The target is a YhcH/YjgK/YiaL family protein from an unclassified Coraliomargarita.

Target sequence: MLYGKLDTPSTYLPLLGHPIWEEALNALRQLDAGSPLGVQELRGKDMFINVHTYDTLIESDCRFEGHRDMIDVQYIIQGGEYVDWMLKSELLQDGSYQEATDFQYYKTPTRRLSTRVHLRAGYFAIFFPEDGHRPQLSDGVAPSVYKAVVKINRALLD

Starting nanobody, numbered sequentially along the chain: QVQLQESGGGLVQAGGSLRLSCAASGSFSSSYSMGWYRQAPGKQRELVAAIPRSGSARYANSVKGRFTISRDNAANTVYLQMNSLKPEDTAVYYCNVHILIRSDDQEDYWGQGTQVTVSS

Here is the predicted structure of the unmutated complex.
């Protein structure tokens, strides 16, 4: 998991110079409050940006999730939320893997071992296939978020 | 499925006002956002305003201070009050319902559009 601020390149130095990461970062730099909702393809199904808006949730309604093939770059345009992070290897699967959408839920841990990051305007987090994450959690300040997720097939980084 | 019925478009003089409405019907979750987009000839469709169920509205910079989005959650209806209209506001206006299926998955439903024409 990587946590960075888009306007502060020193927070994501390992990504700089790589064509795939530069394309993702540049797509985020184009976003503002007027950006349209929905999916825009960057490299077909292997790389796309998805813009969402939603009301944030209370903790009991938030679920851990993860992906097998896709990397998430989660970026806040406006508002804010908490996202909890935990290695997938430390989570128990909750139901079956959904292959068509590359999606797995995980059971809420009986003991809190997660790290909590605060995503707010201009901040992003990257969740790799080994990373479990629990997004959408209210930060007690912003009732809603305007959020972009860049999805990157990990095969593009091989 | 979600069906959207738009109304309130038309022809108006510059400086005038219009109020758009859009009623959503069908089967959808209670967690959804509503909004208005517009498309002028030869241009891409752009967000005008969006409002989640909480009522925390967002606006494109070009309409901020002139347009007000609101919603009636009981009626599943969104409104766009357009004041101080300018010729550059001339476009087809589309109602949108944005349903979050999961944190990374959504469904978007669109109305057929309503023409707004602002004459000088």
């Amino acid at each position: 998991m990587l946590y960075g601020k888009l306007d502060t390149p020193s927070t994501y130095l390992p990504l700089l110079g790589h064509p795939i990461w530069e394309e993702a970062l540049n797509a985020l730099r184009q976003l503002d409050a007027g950006s349209p909702l929905g999916v825009q393809e960057l490299r077909g199904k292997d790389m796309f940006i998805n813009v969402h808006t939603y009301d944030t949730l209370i903790e009991s309604d938030c679920r851990f999730e993860g992906h097998r093939d896709m990397i998430d770059v989660q970026y806040i345009i406006q508002g804010g939320e908490y996202v909890d992070w935990m290695l997938k290897s430390e989570l128990l699967q909750d139901g079956s893997y959904q292959e068509a959408t590359d999606f797995q839920y995980y059971k809420t841990p009986t003991r809190r071992l997660s790290t909590r990051v605060h995503l707010r305007a201009g901040y992003f987090a990257i969740f790799f296939p080994e990373d479990g994450h629990r997004p959408q959690l209210s930060d007690g300040v912003a009732p809603s978020v305007y959020k972009a997720v860049v999805k990157i097939n990990r095969a593009l980084l091989d | 499925q979600v069906q959207l019925q738009e109304s309130g478009g038309g022809l108006v003089q510059a400086g005038g006002s219009l109020r758009l409405s859009c009623a959503a019907s069908g089967s959808f979750s209670s967690s959804y956002s509503m909004g208005w987009y517009r498309q002028a000839p030869g241009k891409q469709r752009e967000l005008v305003a969006a409002i989640p169920r909480s009522g925390s509205a967002r606006y494109a910079n070009s309409v901020k201070g002139r347009f007000t989005i609101s919603r009636d959650n009981a009626a599943n209806t969104v409104y766009l009050q357009m004041n101080s209209l300018k010729p550059e506001d001339t476009a087809v206006y589309y109602c949108n319902v944005h349903i979050l299926i999961r944190s990374d998955d959504q469904e978007d439903y669109w109305g057929q559009g309503t023409q707004v024409t602002v004459s000088s």

Every structure and outcome here is a computational prediction about the binding interface, not a measurement.

Predicted engagement of the target by the S33R plus R102Y variant wanes sharply. In the starting design, our first baseline, binder Arg102 in CDR3 hydrogen bonds to target Gln98 and Thr101 and rests against Phe103 and Tyr105, while binder Ser33 in CDR1 only grazes target Thr53. The variant cannot be placed reliably on the target, so there are no new contacts to interpret, and neither mutation can be blamed alone.

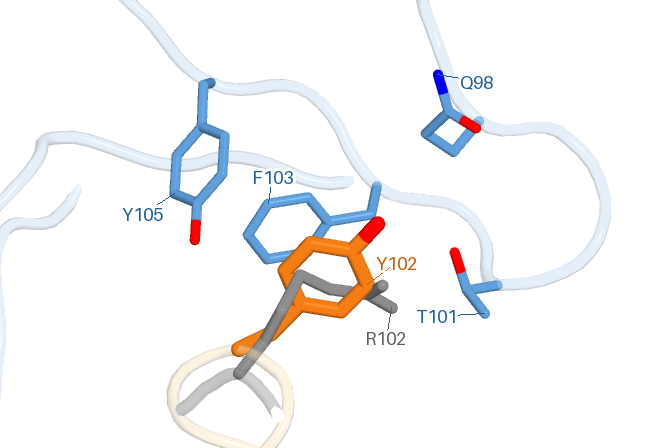
R102Y beside target Gln98, Thr101, Phe103 and Tyr105, with the old side chain gray, the new one orange and target residues blue. Each close-up shows one of several predicted models, with close polar atoms joined by dashes; some don't hold up in repeat predictions, and the text doesn't count them.

All told, the D105N variant is predicted to bind about as well as the baseline. This CDR3 aspartate just brushes target His52 and Thr101, and asparagine is similarly peripheral, near Asn50 and His52. The charge seems to matter little, and the aspartate stays.

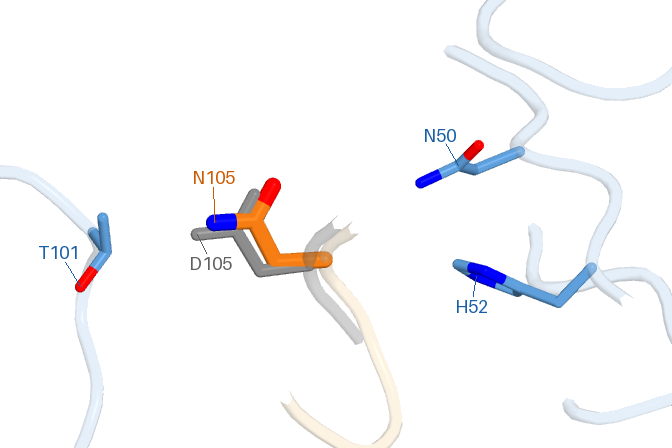
D105N with target Asn50, His52 and Thr101.

If we introduce P52R, we can expect looser binding. Binder Pro52 in CDR2 makes only glancing contact with target Asp55 and Ser144, whereas arginine lies against both, plus Thr53. More contact brings no benefit, perhaps because proline's rigid ring helps shape the loop.

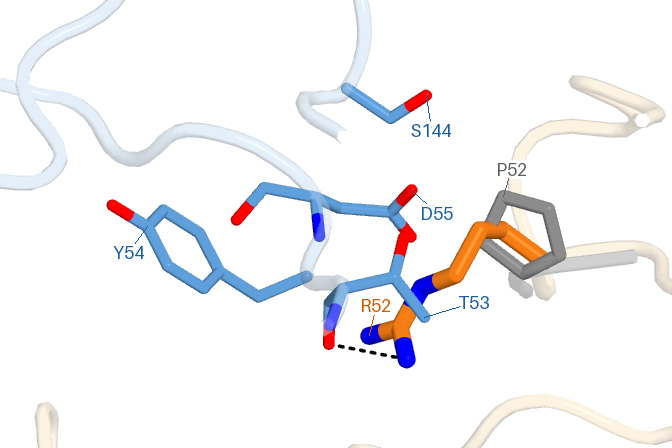
P52R with target Thr53, Tyr54, Asp55 and Ser144.

For the R58I variant, predicted affinity rises above the baseline. Binder Arg58 in CDR2 hydrogen bonds to target Gln78 and leans on both it and Tyr146. Isoleucine keeps only the Tyr146 contact, suggesting that a compact hydrophobic group suits this aromatic surface better than a long charged one. Elsewhere, binder Pro52 settles against target Tyr54, binder His98 hydrogen bonds to target His52, and binder Asp104 gains a backbone hydrogen bond with target Asn50. R58I joins the baseline.

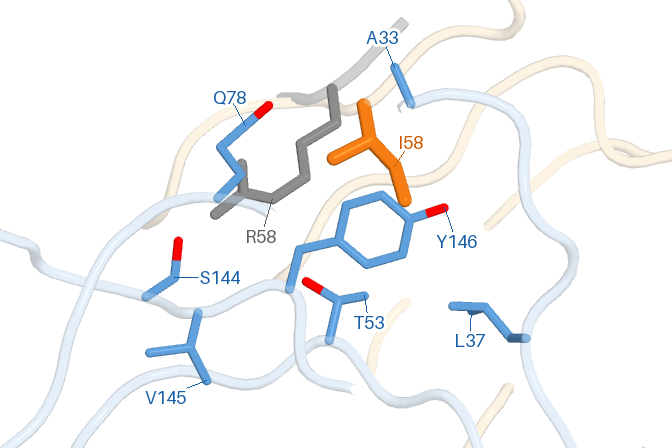
R58I with target residues including Gln78 and Tyr146.

The computed affinity of the P52E variant comes out behind this new baseline. Glutamate retains proline's contact with target Tyr54 but gives up Ser144 and brings a negative charge close to Asp55. Among other shifts, binder Arg53 loses its backbone hydrogen bond with that aspartate. Repulsion may add to the cost of replacing the proline.

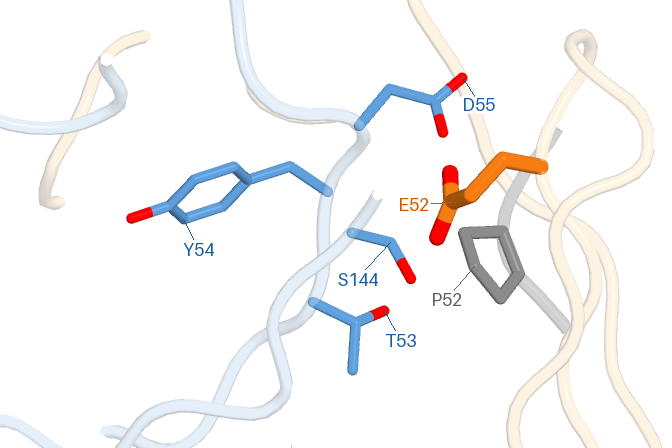
P52E with target Thr53, Tyr54, Asp55 and Ser144.

With L100I and D104L together in CDR3, modelled engagement of the target drops steeply. Isoleucine at 100 touches target His52 and Tyr54 just as leucine does. Leucine at 104 lies against target His67 and Lys151, but forfeits aspartate's salt bridge to Lys151, its contact with Phe103 and the backbone hydrogen bond with Asn50. The missing charge pair is the likelier culprit, though the two mutations are not tested separately.

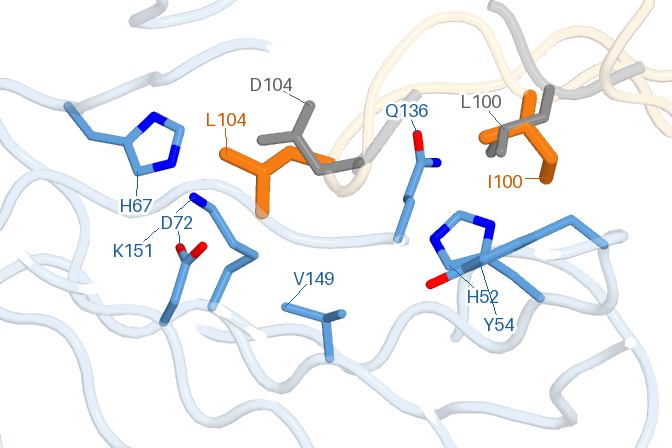
L100I and D104L with target residues including His52, Tyr54, His67 and Lys151.

Overall, the P52H variant is predicted to bind more weakly. Histidine keeps proline's contacts, adds packing against target Thr53 and Asp55, and hydrogen bonds to Thr53. Yet the hydrogen bonds from binder Arg53 to target Asp55 and from binder His98 to target His52 disappear. Positive, negative and aromatic replacements all trail proline, which points toward loop shape as its contribution.

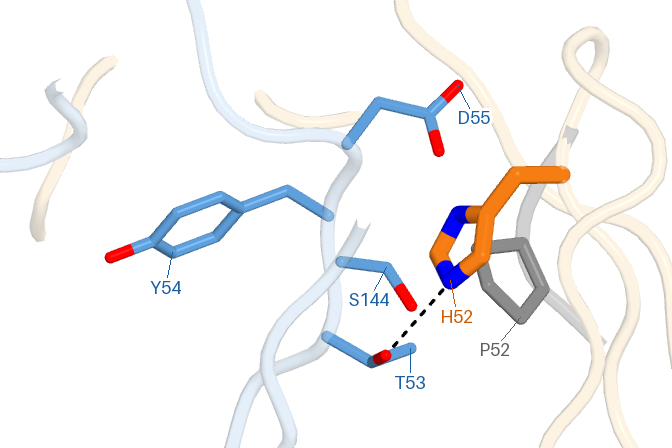
P52H with target Thr53, Tyr54, Asp55 and Ser144.

If we introduce R102V, the prediction is much looser binding. Valine still touches target Phe103, but it cannot make arginine's hydrogen bonds to Gln98 and Thr101 and no longer reaches Tyr105. Binder Asp104 also slips off target Phe103. In this setting, a short, branched hydrophobic side chain seems to offer nothing to offset those losses.

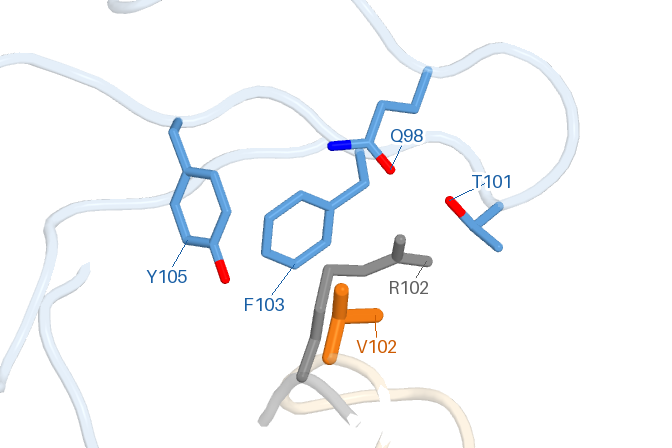
R102V with target Gln98, Thr101, Phe103 and Tyr105.

For the S29Y variant, computed affinity falls relative to the baseline. Neither serine nor tyrosine at this CDR1 position makes lasting contact with the target. Binder Asp104 loses its backbone hydrogen bond with target Asn50, but the contacts do not explain how the mutation would cause that.

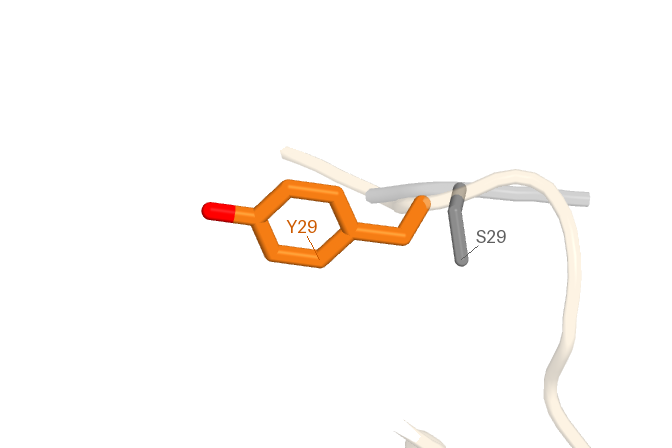
S29Y, with no target residue close enough to be drawn.

The predicted affinity of the S33G plus R102K variant lands far behind the baseline. Lysine preserves arginine's hydrogen bonds to target Gln98 and Thr101 but misses Tyr105, while glycine gives up serine's faint contacts with target Leu37 and Thr53. Binder Pro52 also leaves target Tyr54. The lost aromatic contacts or a more flexible CDR1 could be responsible, and this pairing cannot tell us which.

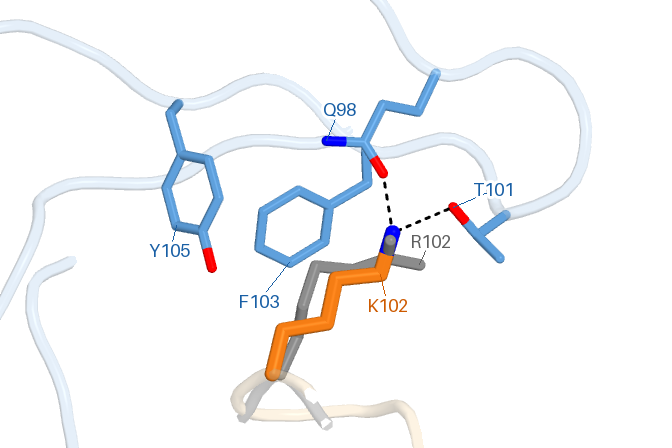
R102K with target Gln98, Thr101, Phe103 and Tyr105.

Modelled engagement of the target by the D104E variant persists essentially unchanged. Glutamate keeps the salt bridge to target Lys151 and adds a hydrogen bond to His67, but it sits near acidic Asp72 as well as Glu65. Those effects may cancel. Either acid appears to serve, and the baseline retains aspartate.

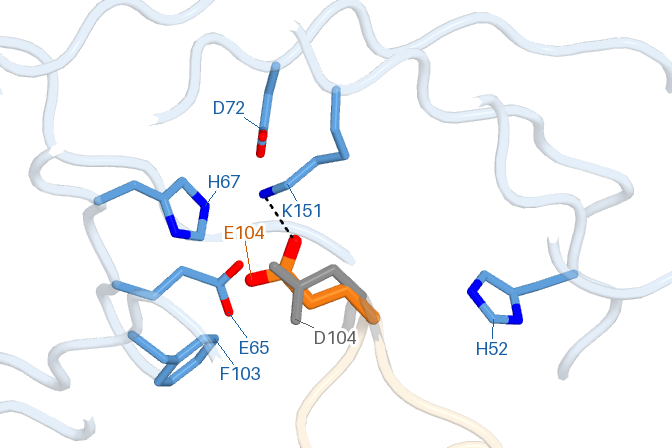
D104E with target residues including Glu65, His67, Asp72 and Lys151.

All told, the G55I variant is expected to bind far more weakly. Binder Gly55 in CDR2 makes a backbone hydrogen bond with target Asp55, which isoleucine trades for contact with target Pro143 and Ser144. Binder Arg53 loses its own backbone bond with that aspartate too. Glycine allows turns that branched residues resist, so isoleucine probably distorts the loop.

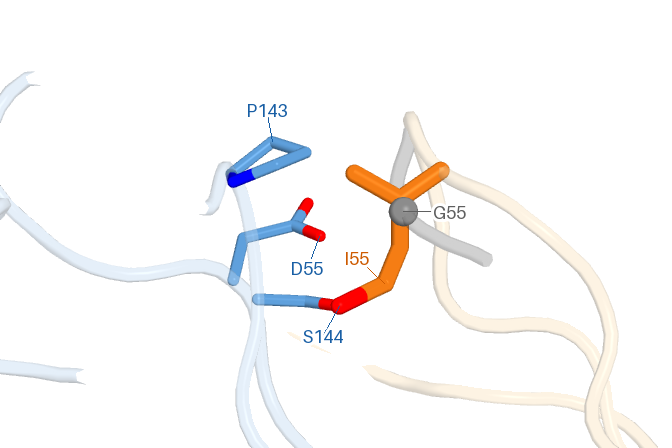
G55I with target Asp55, Pro143 and Ser144.

If we introduce I58V, predicted binding holds steady. Valine is one carbon smaller yet still meets target Tyr146, and framework Leu47 of the binder picks up target Ser35. A small branched hydrophobic residue seems sufficient here. Isoleucine remains in the baseline.

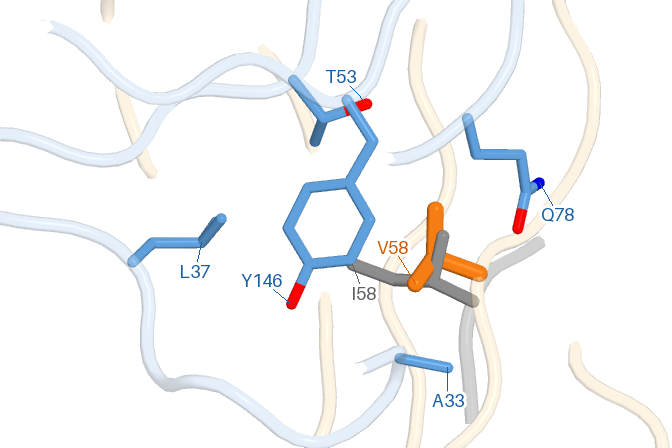
I58V with target residues including Gln78 and Tyr146.

For the S33I plus Y59N variant, modelled affinity falls a long way. Isoleucine at 33 presses against target Thr53 and Tyr54, where serine hardly reaches the surface. In CDR2, binder Tyr59 skims target Ala33 and Gly34, and asparagine skims only Ala33. The three contacts gained elsewhere with R58I all vanish. Crowding at 33 is a plausible cause, but Y59N may contribute.

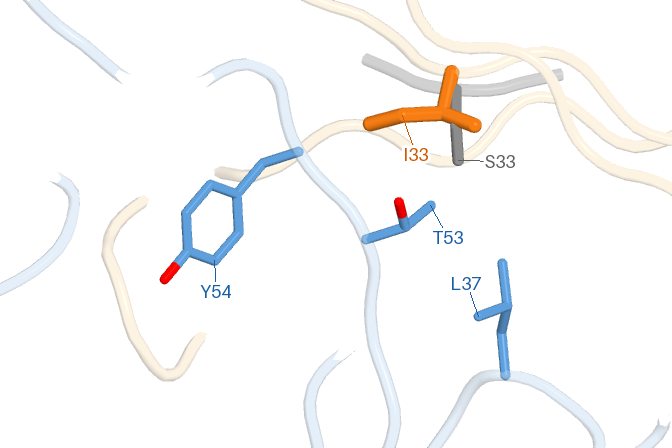
S33I with target Leu37, Thr53 and Tyr54.

The predicted affinity of the H98F plus R102N variant comes out ahead of the baseline. At CDR3 position 98, phenylalanine keeps histidine's contact with target Leu37 and packs against target His52 instead of hydrogen bonding to it. Asparagine at 102 retains only target Phe103. Nearby, binder Ser103 and Gln106 gain hydrogen bonds with target His52, and binder Asp104 gains one with target His67, although binder Ser54 loses one with target Asp55.

Asparagine sheds the same contacts as valine does at 102, so those alone cannot explain the result. Phenylalanine may compensate, or asparagine may let CDR3 settle differently. Both mutations are carried forward, with the credit unassigned.

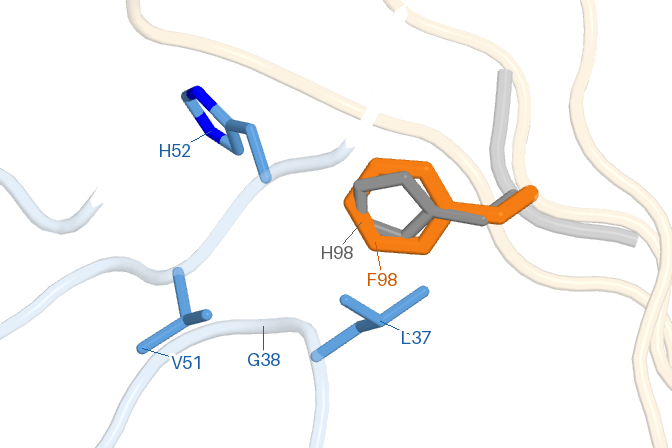
H98F with target Leu37, Gly38, Val51 and His52.

Computed engagement of the target by the S33V variant wanes. In the current baseline, binder Ser33 hydrogen bonds to the backbone of target Thr53. Valine touches that residue but has no hydroxyl to offer, and CDR2 loses backbone hydrogen bonds with target Asp55 and Ser144. A small polar side chain seems the better fit.

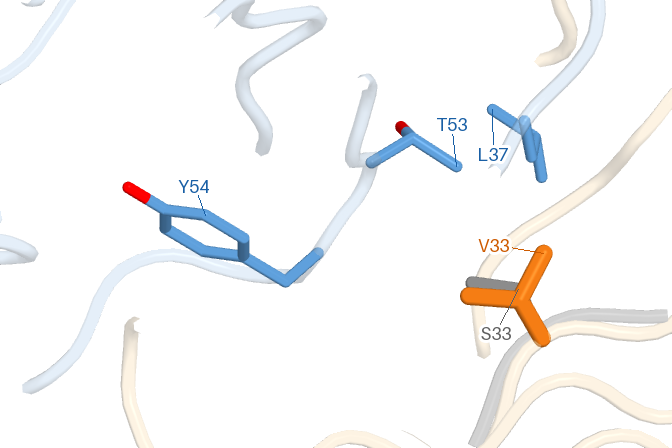
S33V with target Leu37, Thr53 and Tyr54.

On balance, the I58Y variant is predicted to bind much more weakly. Tyrosine keeps the contact with target Tyr146, hydrogen bonds to its backbone and reaches Gln78. However, binder Gly55, Ser56 and Ala57 lose their backbone hydrogen bonds with target Asp55, Ser144 and Gln78, respectively. The bulky ring probably wins its own contacts by displacing the neighboring stretch of CDR2.

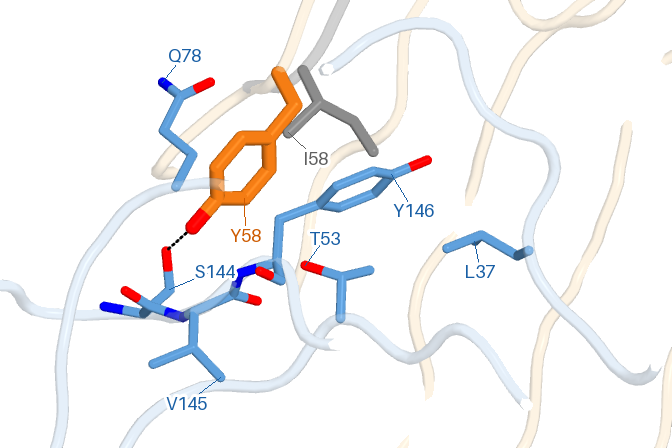
I58Y with target residues including Gln78, Ser144 and Tyr146.

If we introduce L100V, we can expect tighter binding. Valine rests against target His52 and Tyr54 just as leucine does, while binder Ser103 loses its backbone hydrogen bond with target His52. The contacts do not account for the gain, though a shorter, less flexible side chain may fit this surface more easily. L100V is kept.

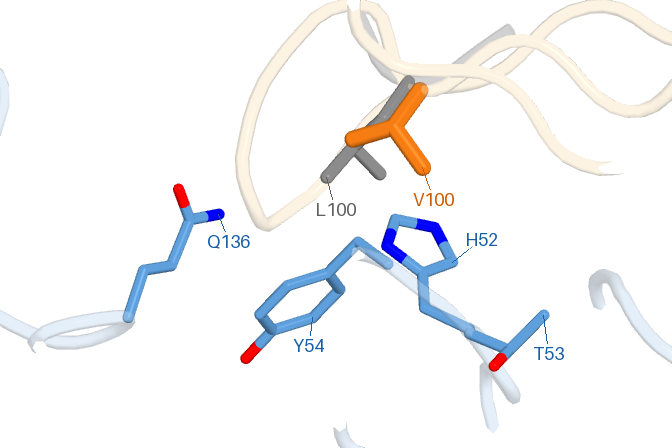
L100V with target His52, Thr53, Tyr54 and Gln136.

The best design overall combines R58I, H98F, L100V and R102N. Its interface is modelled with confidence, and its predicted binding is far better than that of the starting nanobody.

Final sequence: QVQLQESGGGLVQAGGSLRLSCAASGSFSSSYSMGWYRQAPGKQRELVAAIPRSGSAIYANSVKGRFTISRDNAANTVYLQMNSLKPEDTAVYYCNVFIVINSDDQEDYWGQGTQVTVSS

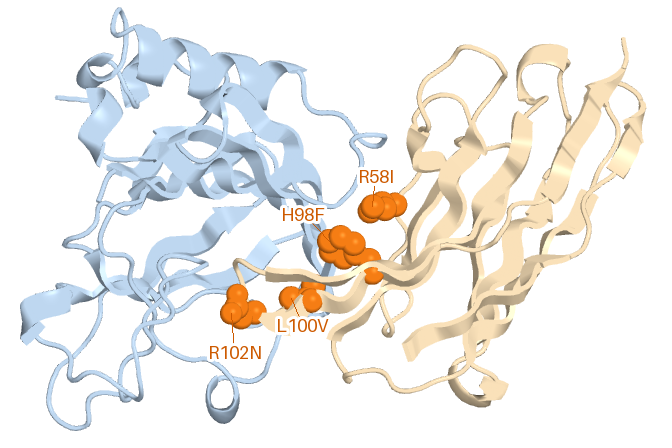
The whole final complex, with the target pale blue, the binder pale orange and side chains that differ from the start as orange spheres.

So what does this target want from a binder? The predictions favor hydrophobic side chains of the right size against its strands: isoleucine or valine at binder position 58 for target Tyr146, and valine at 100 for target His52 and Tyr54. Phenylalanine at 98, lying on target Leu37, Gly38 and His52, is favored together with asparagine at 102, which touches target Phe103. Binder framework residues Tyr37 and Leu47, never varied, contact the target loop from Gly34 to Leu37.

Around that packing, the predictions favor keeping the polar anchors. These include an acid at binder position 104 to pair with target Lys151, a small serine at 33 near target Thr53, and a CDR2 loop that retains Pro52 and Gly55 while its Arg53 and Ser54 hydrogen bond to target Asp55. Binder Ser103 adds a hydrogen bond to target Glu65, and binder Gln106 bonds to target Asn50 and His52.

The predictions disfavor long or bulky residues at binder position 58, replacements for Pro52, isoleucine at 55, valine at 33 or 102, and tyrosine at 29. Several of these add local contacts while hydrogen bonds disappear elsewhere, so judge each mutation by what happens across the whole interface.